The binder covers a surface of the Bacillota Asp23/Gls24 family envelope stress response protein where a loop rich in phenylalanine and lysine lies beside strands bearing polar and charged side chains. A helix contributes an arginine.

Target sequence: MAKEFIQLPSRDSLGTINLNRSVFSTIATNVIDETENVQLFEGSKPFKGGVQTRIEDNQLWLTVPVRIQYNTNVTDICASLQNQIFESISYMTDYKPESIEIEVVGFLF

Starting antibody Fv: VH: QITLKESGPTLVKPTQTLTLTCTFSGFSLNTLGMVLSWIRQPPGKALEWLALIDNDDDKSNNPSLKSRLTVTKDTSKNQVVLTMTNMDPVDTATYYCARGRIWTGSDYWGQGTLVTVSS VL: DIQMTQSPSSLSTSVGDRVTITCRASQGEDDLRAWYQQKPGKAPKLLIYEATILKSGVASRFSGSGSGTDFTFTISSLQPEDVATYFCQQVGGDRVTFGQGTKLEIK

The predicted pose of the binder on its target:
Amino acid sequence: MAKEFIQLPSRDSLGTINLNRSVFSTIATNVIDETENVQLFEGSKPFKGGVQTRIEDNQLWLTVPVRIQYNTNVTDICASLQNQIFESISYMTDYKPESIEIEVVGFLF
Amino acid sequence: QITLKESGPTLVKPTQTLTLTCTFSGFSLNTLGMVLSWIRQPPGKALEWLALIDNDDDKSNNPSLKSRLTVTKDTSKNQVVLTMTNMDPVDTATYYCARGRIWTGSDYWGQGTLVTVSS
Amino acid sequence: DIQMTQSPSSLSTSVGDRVTITCRASQGEDDLRAWYQQKPGKAPKLLIYEATILKSGVASRFSGSGSGTDFTFTISSLQPEDVATYFCQQVGGDRVTFGQGTKLEIK
């Protein structure tokens, strides 16, 4: 069943806390916007670009399409970006994503 | 390994509704950023995009045809269905389904099926 | 309406020659531009996406450039197997638009 939100573990009997998939894509987008030598691939209508998310079985999967500045260390930038996105999501939501895939779709010159 | 195949009627009368099925294998429409598109090509003419459906079940139709087009998918059967109403002889074309991720364009195409619209 | 003007509509040239095909969109949108090769009786084959990126397995003699309203496709040294019709594509303005095609032949 396709899901629009992650449900956090219950802390008490006040009800549930549900985080919409857009919460996670917004956090990831802001990390990318603050990162040098990286640009998020935004696409154009009718394509839905930007950070892609999927929620299945209360697990979040992200794919982050980016362009990387030419003549920089692509591997180091991507690894750092994965960590920053994971840490930001974990800090802000207390939820740890199942997967953060960085997809390099091109270069910046 | 990745394949797509269009199936459906090859002859349709004017005003009838065309239903085409794209059956595919070797990939999943649940892959993030995956798009399946319908494109047609009249004999000897340019390609014309018809519609697409993505991994989130979001759909887009060519604005000049959008009231005539319906796209649906059945992920369990690896199928996408195009329905086009009120067919006319000018709609005679080869109809293709194609897949691609948002950032790669349409990287795999079916062989196409010619649909002729005549009395 | 976004219109795509692809030029030339046909081209006949010699093996080894440099080939250039140009597309112009009536409105500039984004860098979601692609080039396809189509041989008679076959479906189109993607060669270049995002204007400049060569699809895996495509020969390095093919290249693309440009942005905004104008973009080009180049074959650095024409080979016999490159005889085909070539189409550009743009994504933008709530639609996917193809150029009318360029038929490439060897004289």

All structures and binding outcomes here are computed predictions, not measurements. Binder residues are marked HC (heavy chain) or LC (light chain), and unmarked residues are the target's. Numbering runs sequentially along each chain. Each mutant is built on and compared with the template, the best design so far.

## Mutant 1

What follows from shortening side chains with HC V35A, HC I102V and LC D94G?

The result is a large predicted loss. In the template, HC Ile102 lies against Phe41 and Phe47, HC Val35 grazes Phe47, and LC Asp94 rests on Lys45. Smaller side chains may cover this loop too thinly, but the mutant has no reliable modelled complex to confirm it.

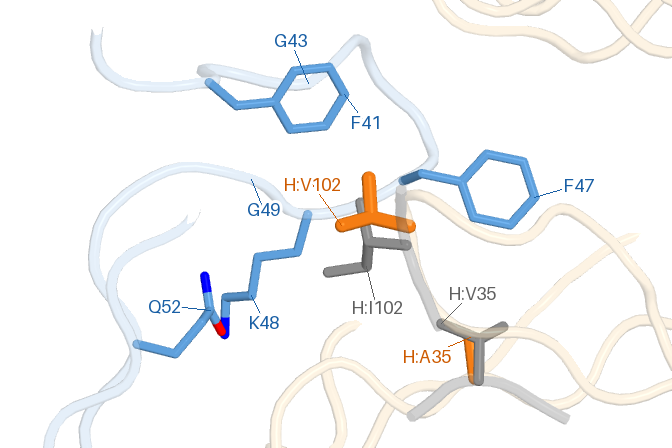
HC I102V and HC V35A near Phe41 and Phe47, with old side chains gray, new ones orange and target residues blue. Throughout, dashed lines are the polar contacts of just the one model drawn; the description keeps to bonds found in a majority of the models.

## Mutant 2

How do HC D58E, HC S60K, HC I102L and LC D30L fare?

They are expected to hurt badly. Beforehand, HC Asp58 pairs with Lys48, HC Ser60 meets Pro46, HC Ile102 contacts Phe41 and Phe47, and LC Asp30 brushes Ser44. The new contacts are uncertain, though a lysine added near a lysine-bearing loop could be repelled.

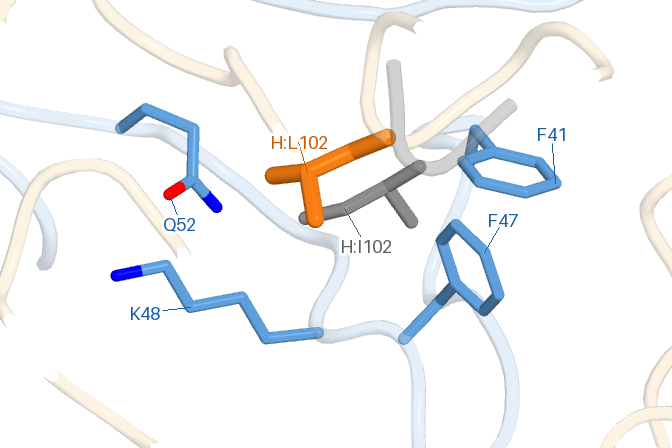
HC I102L with Phe41, Phe47 and Lys48.

## Mutant 3

What do HC N30S, HC G33T, HC I102V and LC D31Y do?

Predicted binding is about unchanged, and the template stays. HC Ser30 keeps the backbone hydrogen bond to Arg54, HC Thr33 sits closer against Gln52, and HC Val102 holds Phe47 while trading Phe41 for Lys48. LC Tyr31 gives up a salt bridge to Arg67. Elsewhere, HC Val35 closes on Phe47 and LC Gly93 bonds to the Lys45 backbone, so gains and losses may cancel. HC I102V alone is therefore an unlikely explanation for mutant 1.

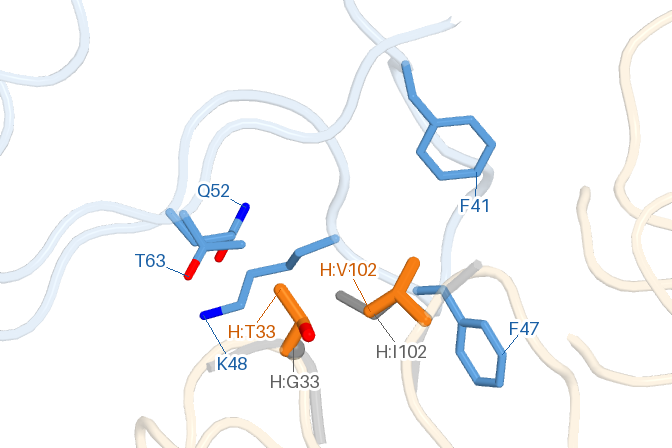
HC I102V and HC G33T with Phe47, Lys48 and Gln52.

## Mutant 4

What is the effect of HC W103F, LC E29K and LC V91I?

This mutant is expected to be a much weaker binder. HC Trp103 spans Phe41, Gln52, Thr63, Pro65, Glu103 and Val105, and hydrogen bonds to Glu103. Phenylalanine is smaller and lacks that donor. With no trustworthy complex, however, the substitutions at LC Val91, against Phe47, and LC Glu29, near Ser44, also remain suspects.

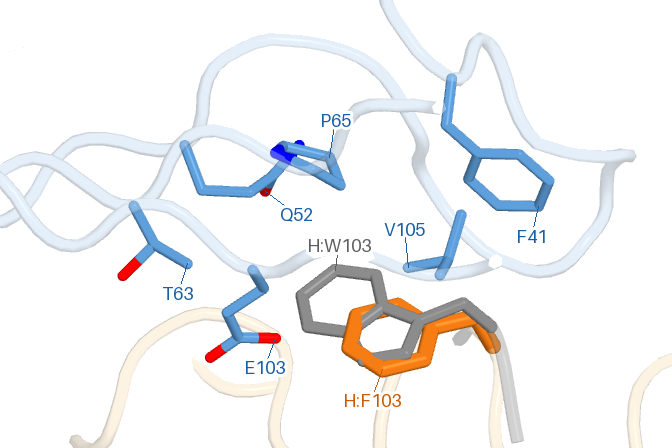
HC W103F with Phe41, Pro65, Glu103 and Val105.

## Mutant 5

Where do HC L32D, LC L32M and LC G93D lead?

They bring a steep predicted loss and an uncertain binding geometry. HC Leu32 lies across the strands around Gln52 and Thr63, LC Leu32 covers Phe41, Gly43 and Ser44, and LC Gly93 just reaches Lys45. Burying aspartate in place of leucine may be costly, although that substitution is not tested alone.

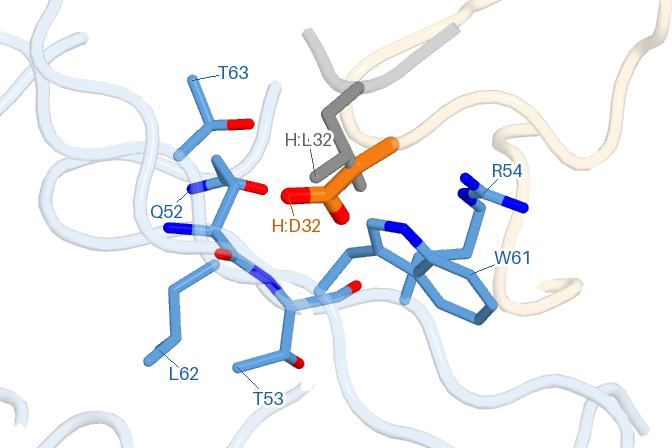
HC L32D with Gln52, Arg54 and Thr63.

## Mutant 6

What does LC G93Q do by itself?

It gives a predicted gain, and this mutant becomes the template. A glancing contact with Lys45 turns into a hydrogen bond between the two backbones. Because the side chain does not make this bond, glutamine probably acts by steadying CDR-L3, being less flexible than glycine.

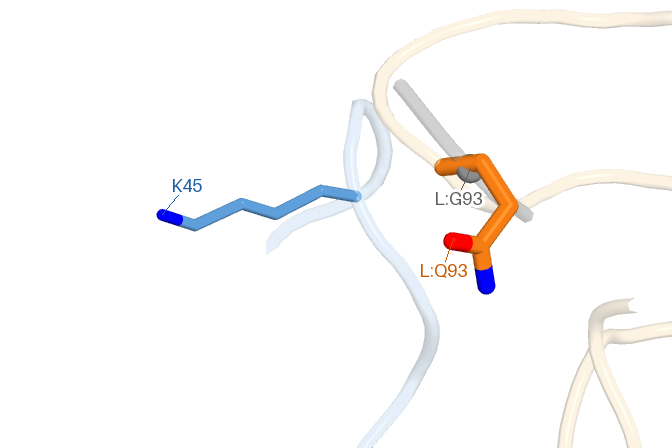
LC G93Q beside Lys45.

## Mutant 7

How does the template respond to HC W103L, LC E50Y, LC G92Q and LC Q93Y?

A large loss is predicted. The substitutions remove the broad HC Trp103 ring and the salt bridge from LC Glu50 to Arg67, and alter LC Gly92 and LC Gln93, both bonded to the Lys45 backbone. Any of these could matter, as the mutant cannot be placed reliably.

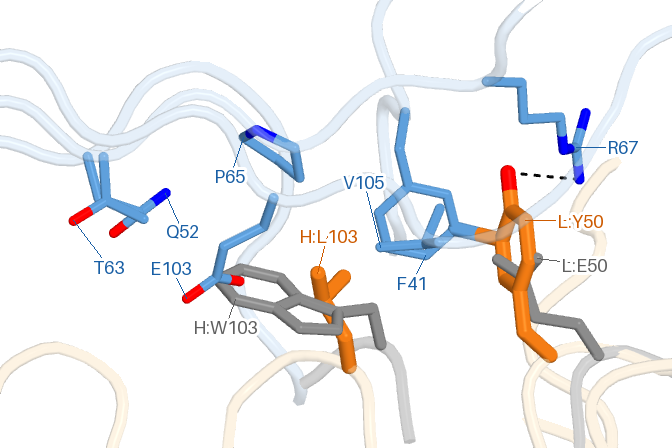
HC W103L and LC E50Y with Phe41, Arg67 and Glu103.

## Mutant 8

What happens with the more polar HC I102D, LC L32T and LC I53T?

These are expected to hurt greatly. HC Ile102 contacts Phe47, LC Leu32 covers Phe41 and Ser44, and LC Ile53 skims Val105 and Gly106. No dependable complex emerges, but charged or small polar groups are plausibly poor partners for the phenylalanine rings.

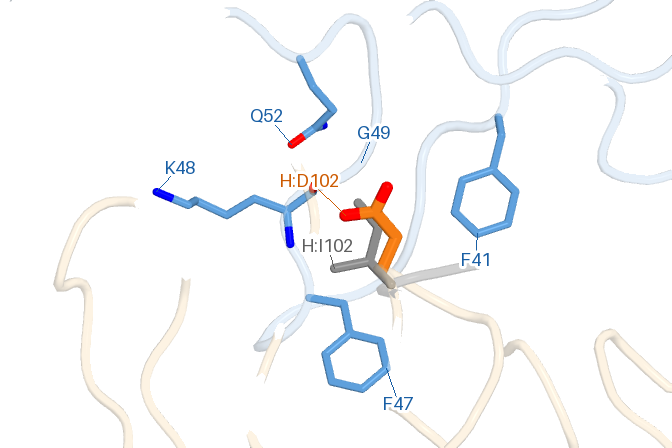
HC I102D, overlaid on the template's pose, with Phe41 and Phe47.

## Mutant 9

What comes of HC L32T, HC W103I, LC Y49I and LC E50I?

Predicted binding falls sharply, leaving the new contacts unresolved. HC Leu32 and HC Trp103 cover the strands in the template, while LC Tyr49 lightly touches Val105. Isoleucine can supply neither tryptophan's flat surface nor the charge that LC Glu50 offers Arg67, which may explain the loss.

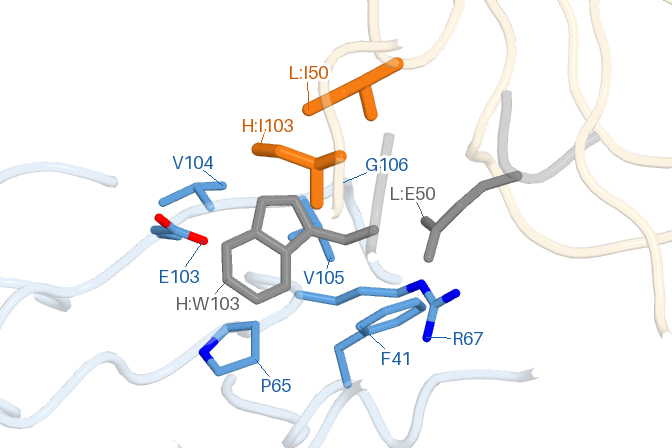
HC W103I and LC E50I with Phe41, Arg67 and Val105.

## Mutant 10

Do the rings added by HC D56Y, HC I102H, LC L32Y and LC D94Y help or hurt?

They are expected to hurt severely. HC Asp56 bridges Arg21 and Lys48 with a charge that tyrosine lacks. The other positions already sit against Phe47, Phe41 and Lys45, respectively, so rings may crowd the loop, though the mutant's placement is too doubtful to tell.

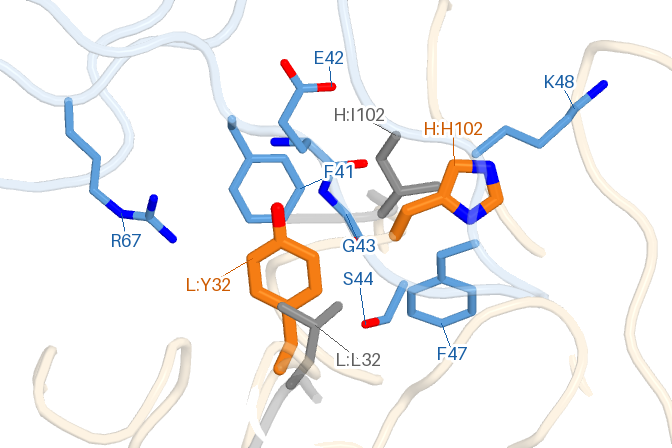
LC L32Y and HC I102H, overlaid on the template's pose, with Phe41, Ser44 and Phe47.

## Mutant 11

How do HC G33Q, HC D56W and LC E50Y compare with the template?

A far weaker binder is expected, with no settled geometry. HC Gly33 only grazes Gln52, but the two replaced acids pair with Arg21, Lys48 and Arg67. Lost charge pairing is a reasonable explanation, and added bulk may contribute.

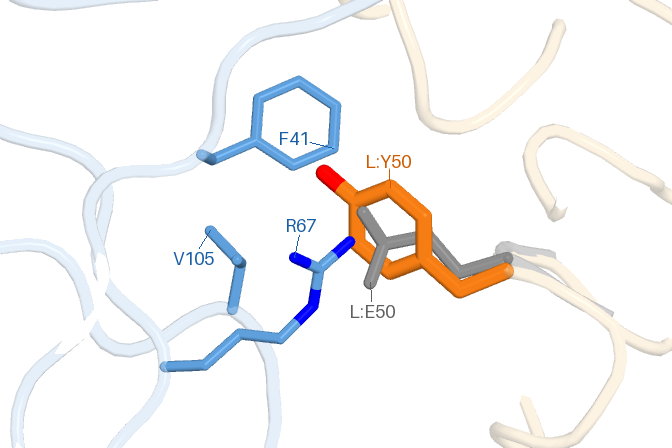
LC E50Y, overlaid on the template's pose, with Phe41, Arg67 and Val105.

## Mutant 12

What changes with HC N55Y, LC V91T and LC R95L?

Together they are expected to help, and all enter the template. Where asparagine hardly reaches Gln52, HC Tyr55 lies against it and hydrogen bonds to both it and the Thr53 backbone. LC Thr91, shaped like valine, keeps the Phe47 contact and adds a hydrogen bond to Ser44. LC Leu95 stays marginal, like the arginine before it.

Elsewhere, HC Ile102 reaches Lys48, LC Asp31 pairs with Arg67, and LC Val96 takes over from HC Ser60 against Pro46. The new hydrogen bonds may underlie the gain, but the credit cannot be divided.

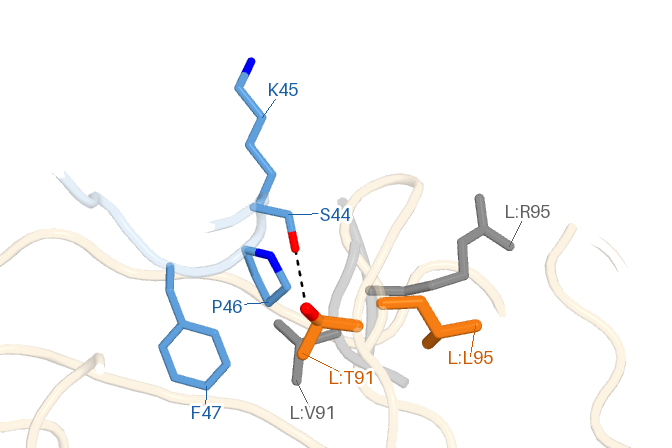
LC V91T and LC R95L with Ser44, Lys45, Pro46 and Phe47.

## Mutant 13

What results from HC L32P, HC G33T, HC G105L and LC K55Q?

This mutant is expected to be a stronger binder and becomes the template. HC Leu105 settles against Phe47, where glycine has no lasting contact, and HC Ile102 regains Phe41. HC Thr33 only brushes the strands, and LC position 55 stays out of steady contact.

Meanwhile, HC Pro32 surrenders most of leucine's strand contacts, HC Trp103 lets go of Gln52 and Thr63, and HC Asp56 loses Lys48. Better cover of the phenylalanines may outweigh these costs, although no substitution is isolated.

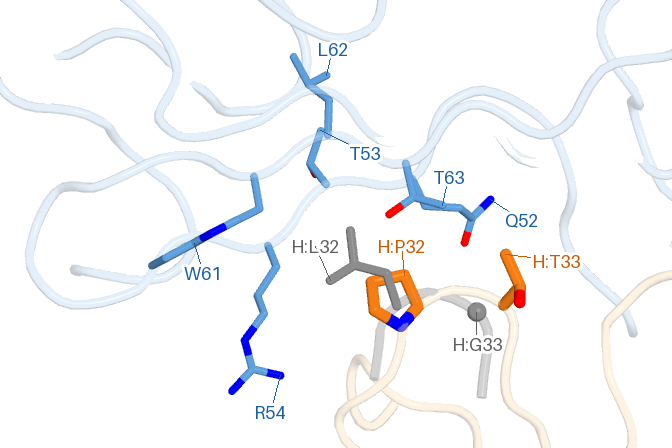
HC L32P and HC G33T with Gln52, Arg54 and Thr63.

## Mutant 14

How do HC S60A, LC D30G and LC E50K affect binding?

They produce a large predicted loss. The first two alter only faint contacts with Pro46 and Ser44. LC Lys50 bonds to the Val105 backbone but puts a positive charge beside Arg67 in place of a salt bridge, making repulsion the likeliest cause. LC Asp94 also loses its backbone bond to Lys45, and new bridges from HC Asp54 and HC Asp56 to Lys48 do not compensate.

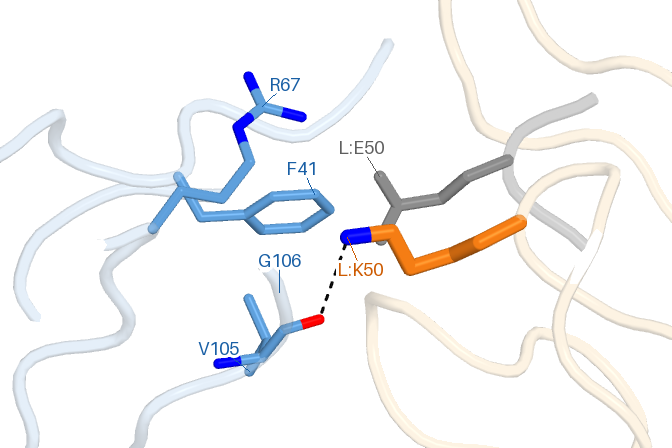
LC E50K with Phe41, Arg67 and Val105.

## Mutant 15

What about HC N30S, HC P32D and HC Y55D?

Much weaker binding is predicted. HC Ser30 loosens the contact with Arg54, and HC Asp32 has no steady partner. HC Asp55 exchanges tyrosine's hold on Gln52 and Thr53 for a bridge to Lys48, which HC Asp54 and HC Asp56 also join. LC Asp94 again loses its backbone bond. Extra acids around one lysine seem a poor replacement for these contacts.

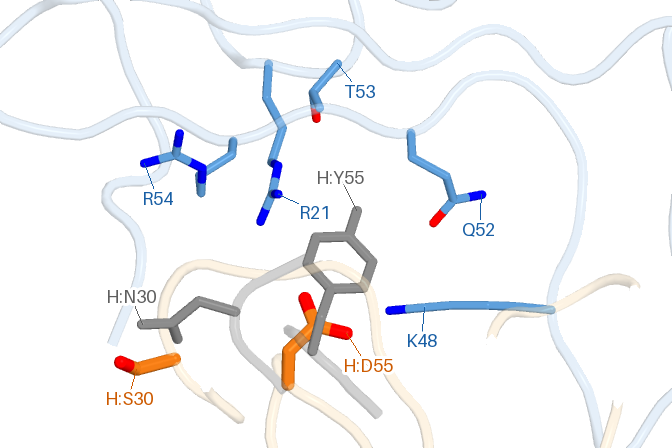
HC Y55D and HC N30S with Lys48, Gln52, Thr53 and Arg54.

## Mutant 16

Where do HC Y55S, HC R101S, LC L32M and LC T91I leave the design?

The predicted loss is large, and the new interface is unclear. The serines remove the HC Tyr55 ring from Gln52 and the HC Arg101 charge from Glu103. LC Ile91 has no hydroxyl to offer Ser44, and LC Met32 changes the side chain covering Phe41. Several of these changes may add up.

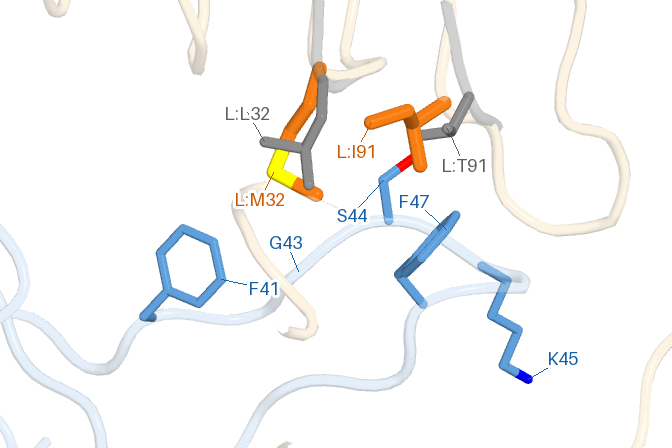
LC T91I and LC L32M, overlaid on the template's pose, with Phe41, Ser44 and Phe47.

## What the target wants

The best design is mutant 13, expected to be a much stronger binder than the start. It carries HC L32P, G33T, N55Y and G105L, with LC K55Q, V91T, G93Q and R95L.

Final sequence: VH: QITLKESGPTLVKPTQTLTLTCTFSGFSLNTPTMVLSWIRQPPGKALEWLALIDYDDDKSNNPSLKSRLTVTKDTSKNQVVLTMTNMDPVDTATYYCARGRIWTLSDYWGQGTLVTVSS VL: DIQMTQSPSSLSTSVGDRVTITCRASQGEDDLRAWYQQKPGKAPKLLIYEATILQSGVASRFSGSGSGTDFTFTISSLQPEDVATYFCQQTGQDLVTFGQGTKLEIK

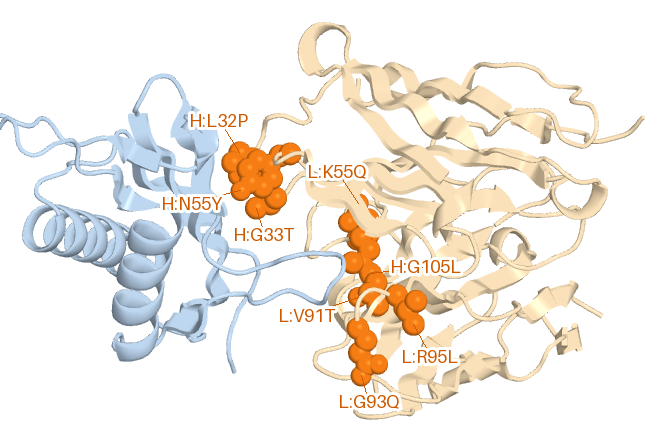
The final complex, with the target pale blue, the binder pale orange and side chains that differ from the start as orange spheres.

The predictions favor hydrophobic cover of the target loop: HC Ile102 and HC Leu105 on Phe47, LC Leu32 and HC Trp103 on Phe41, and HC Trp49, HC Leu52 and LC Val96 on Pro46. They also favor hydrogen bonds from a small hydroxyl side chain at LC 91 to Ser44, from the backbone of LC 92 to 94 to Lys45, with glutamine at LC 93, and from tyrosine at HC 55 to Thr53. Complementary charges complete the interface: LC Glu50 with Arg67, HC Asp56 with Arg21, HC Asp58 with Lys48, and HC Arg101 with Glu103.

The predictions disfavor shrinking HC Trp103, placing polar residues at HC 102 or aspartate at HC 32, and removing the acids at LC 50 or HC 56. These cautions are inferred from mutants that each carry several substitutions.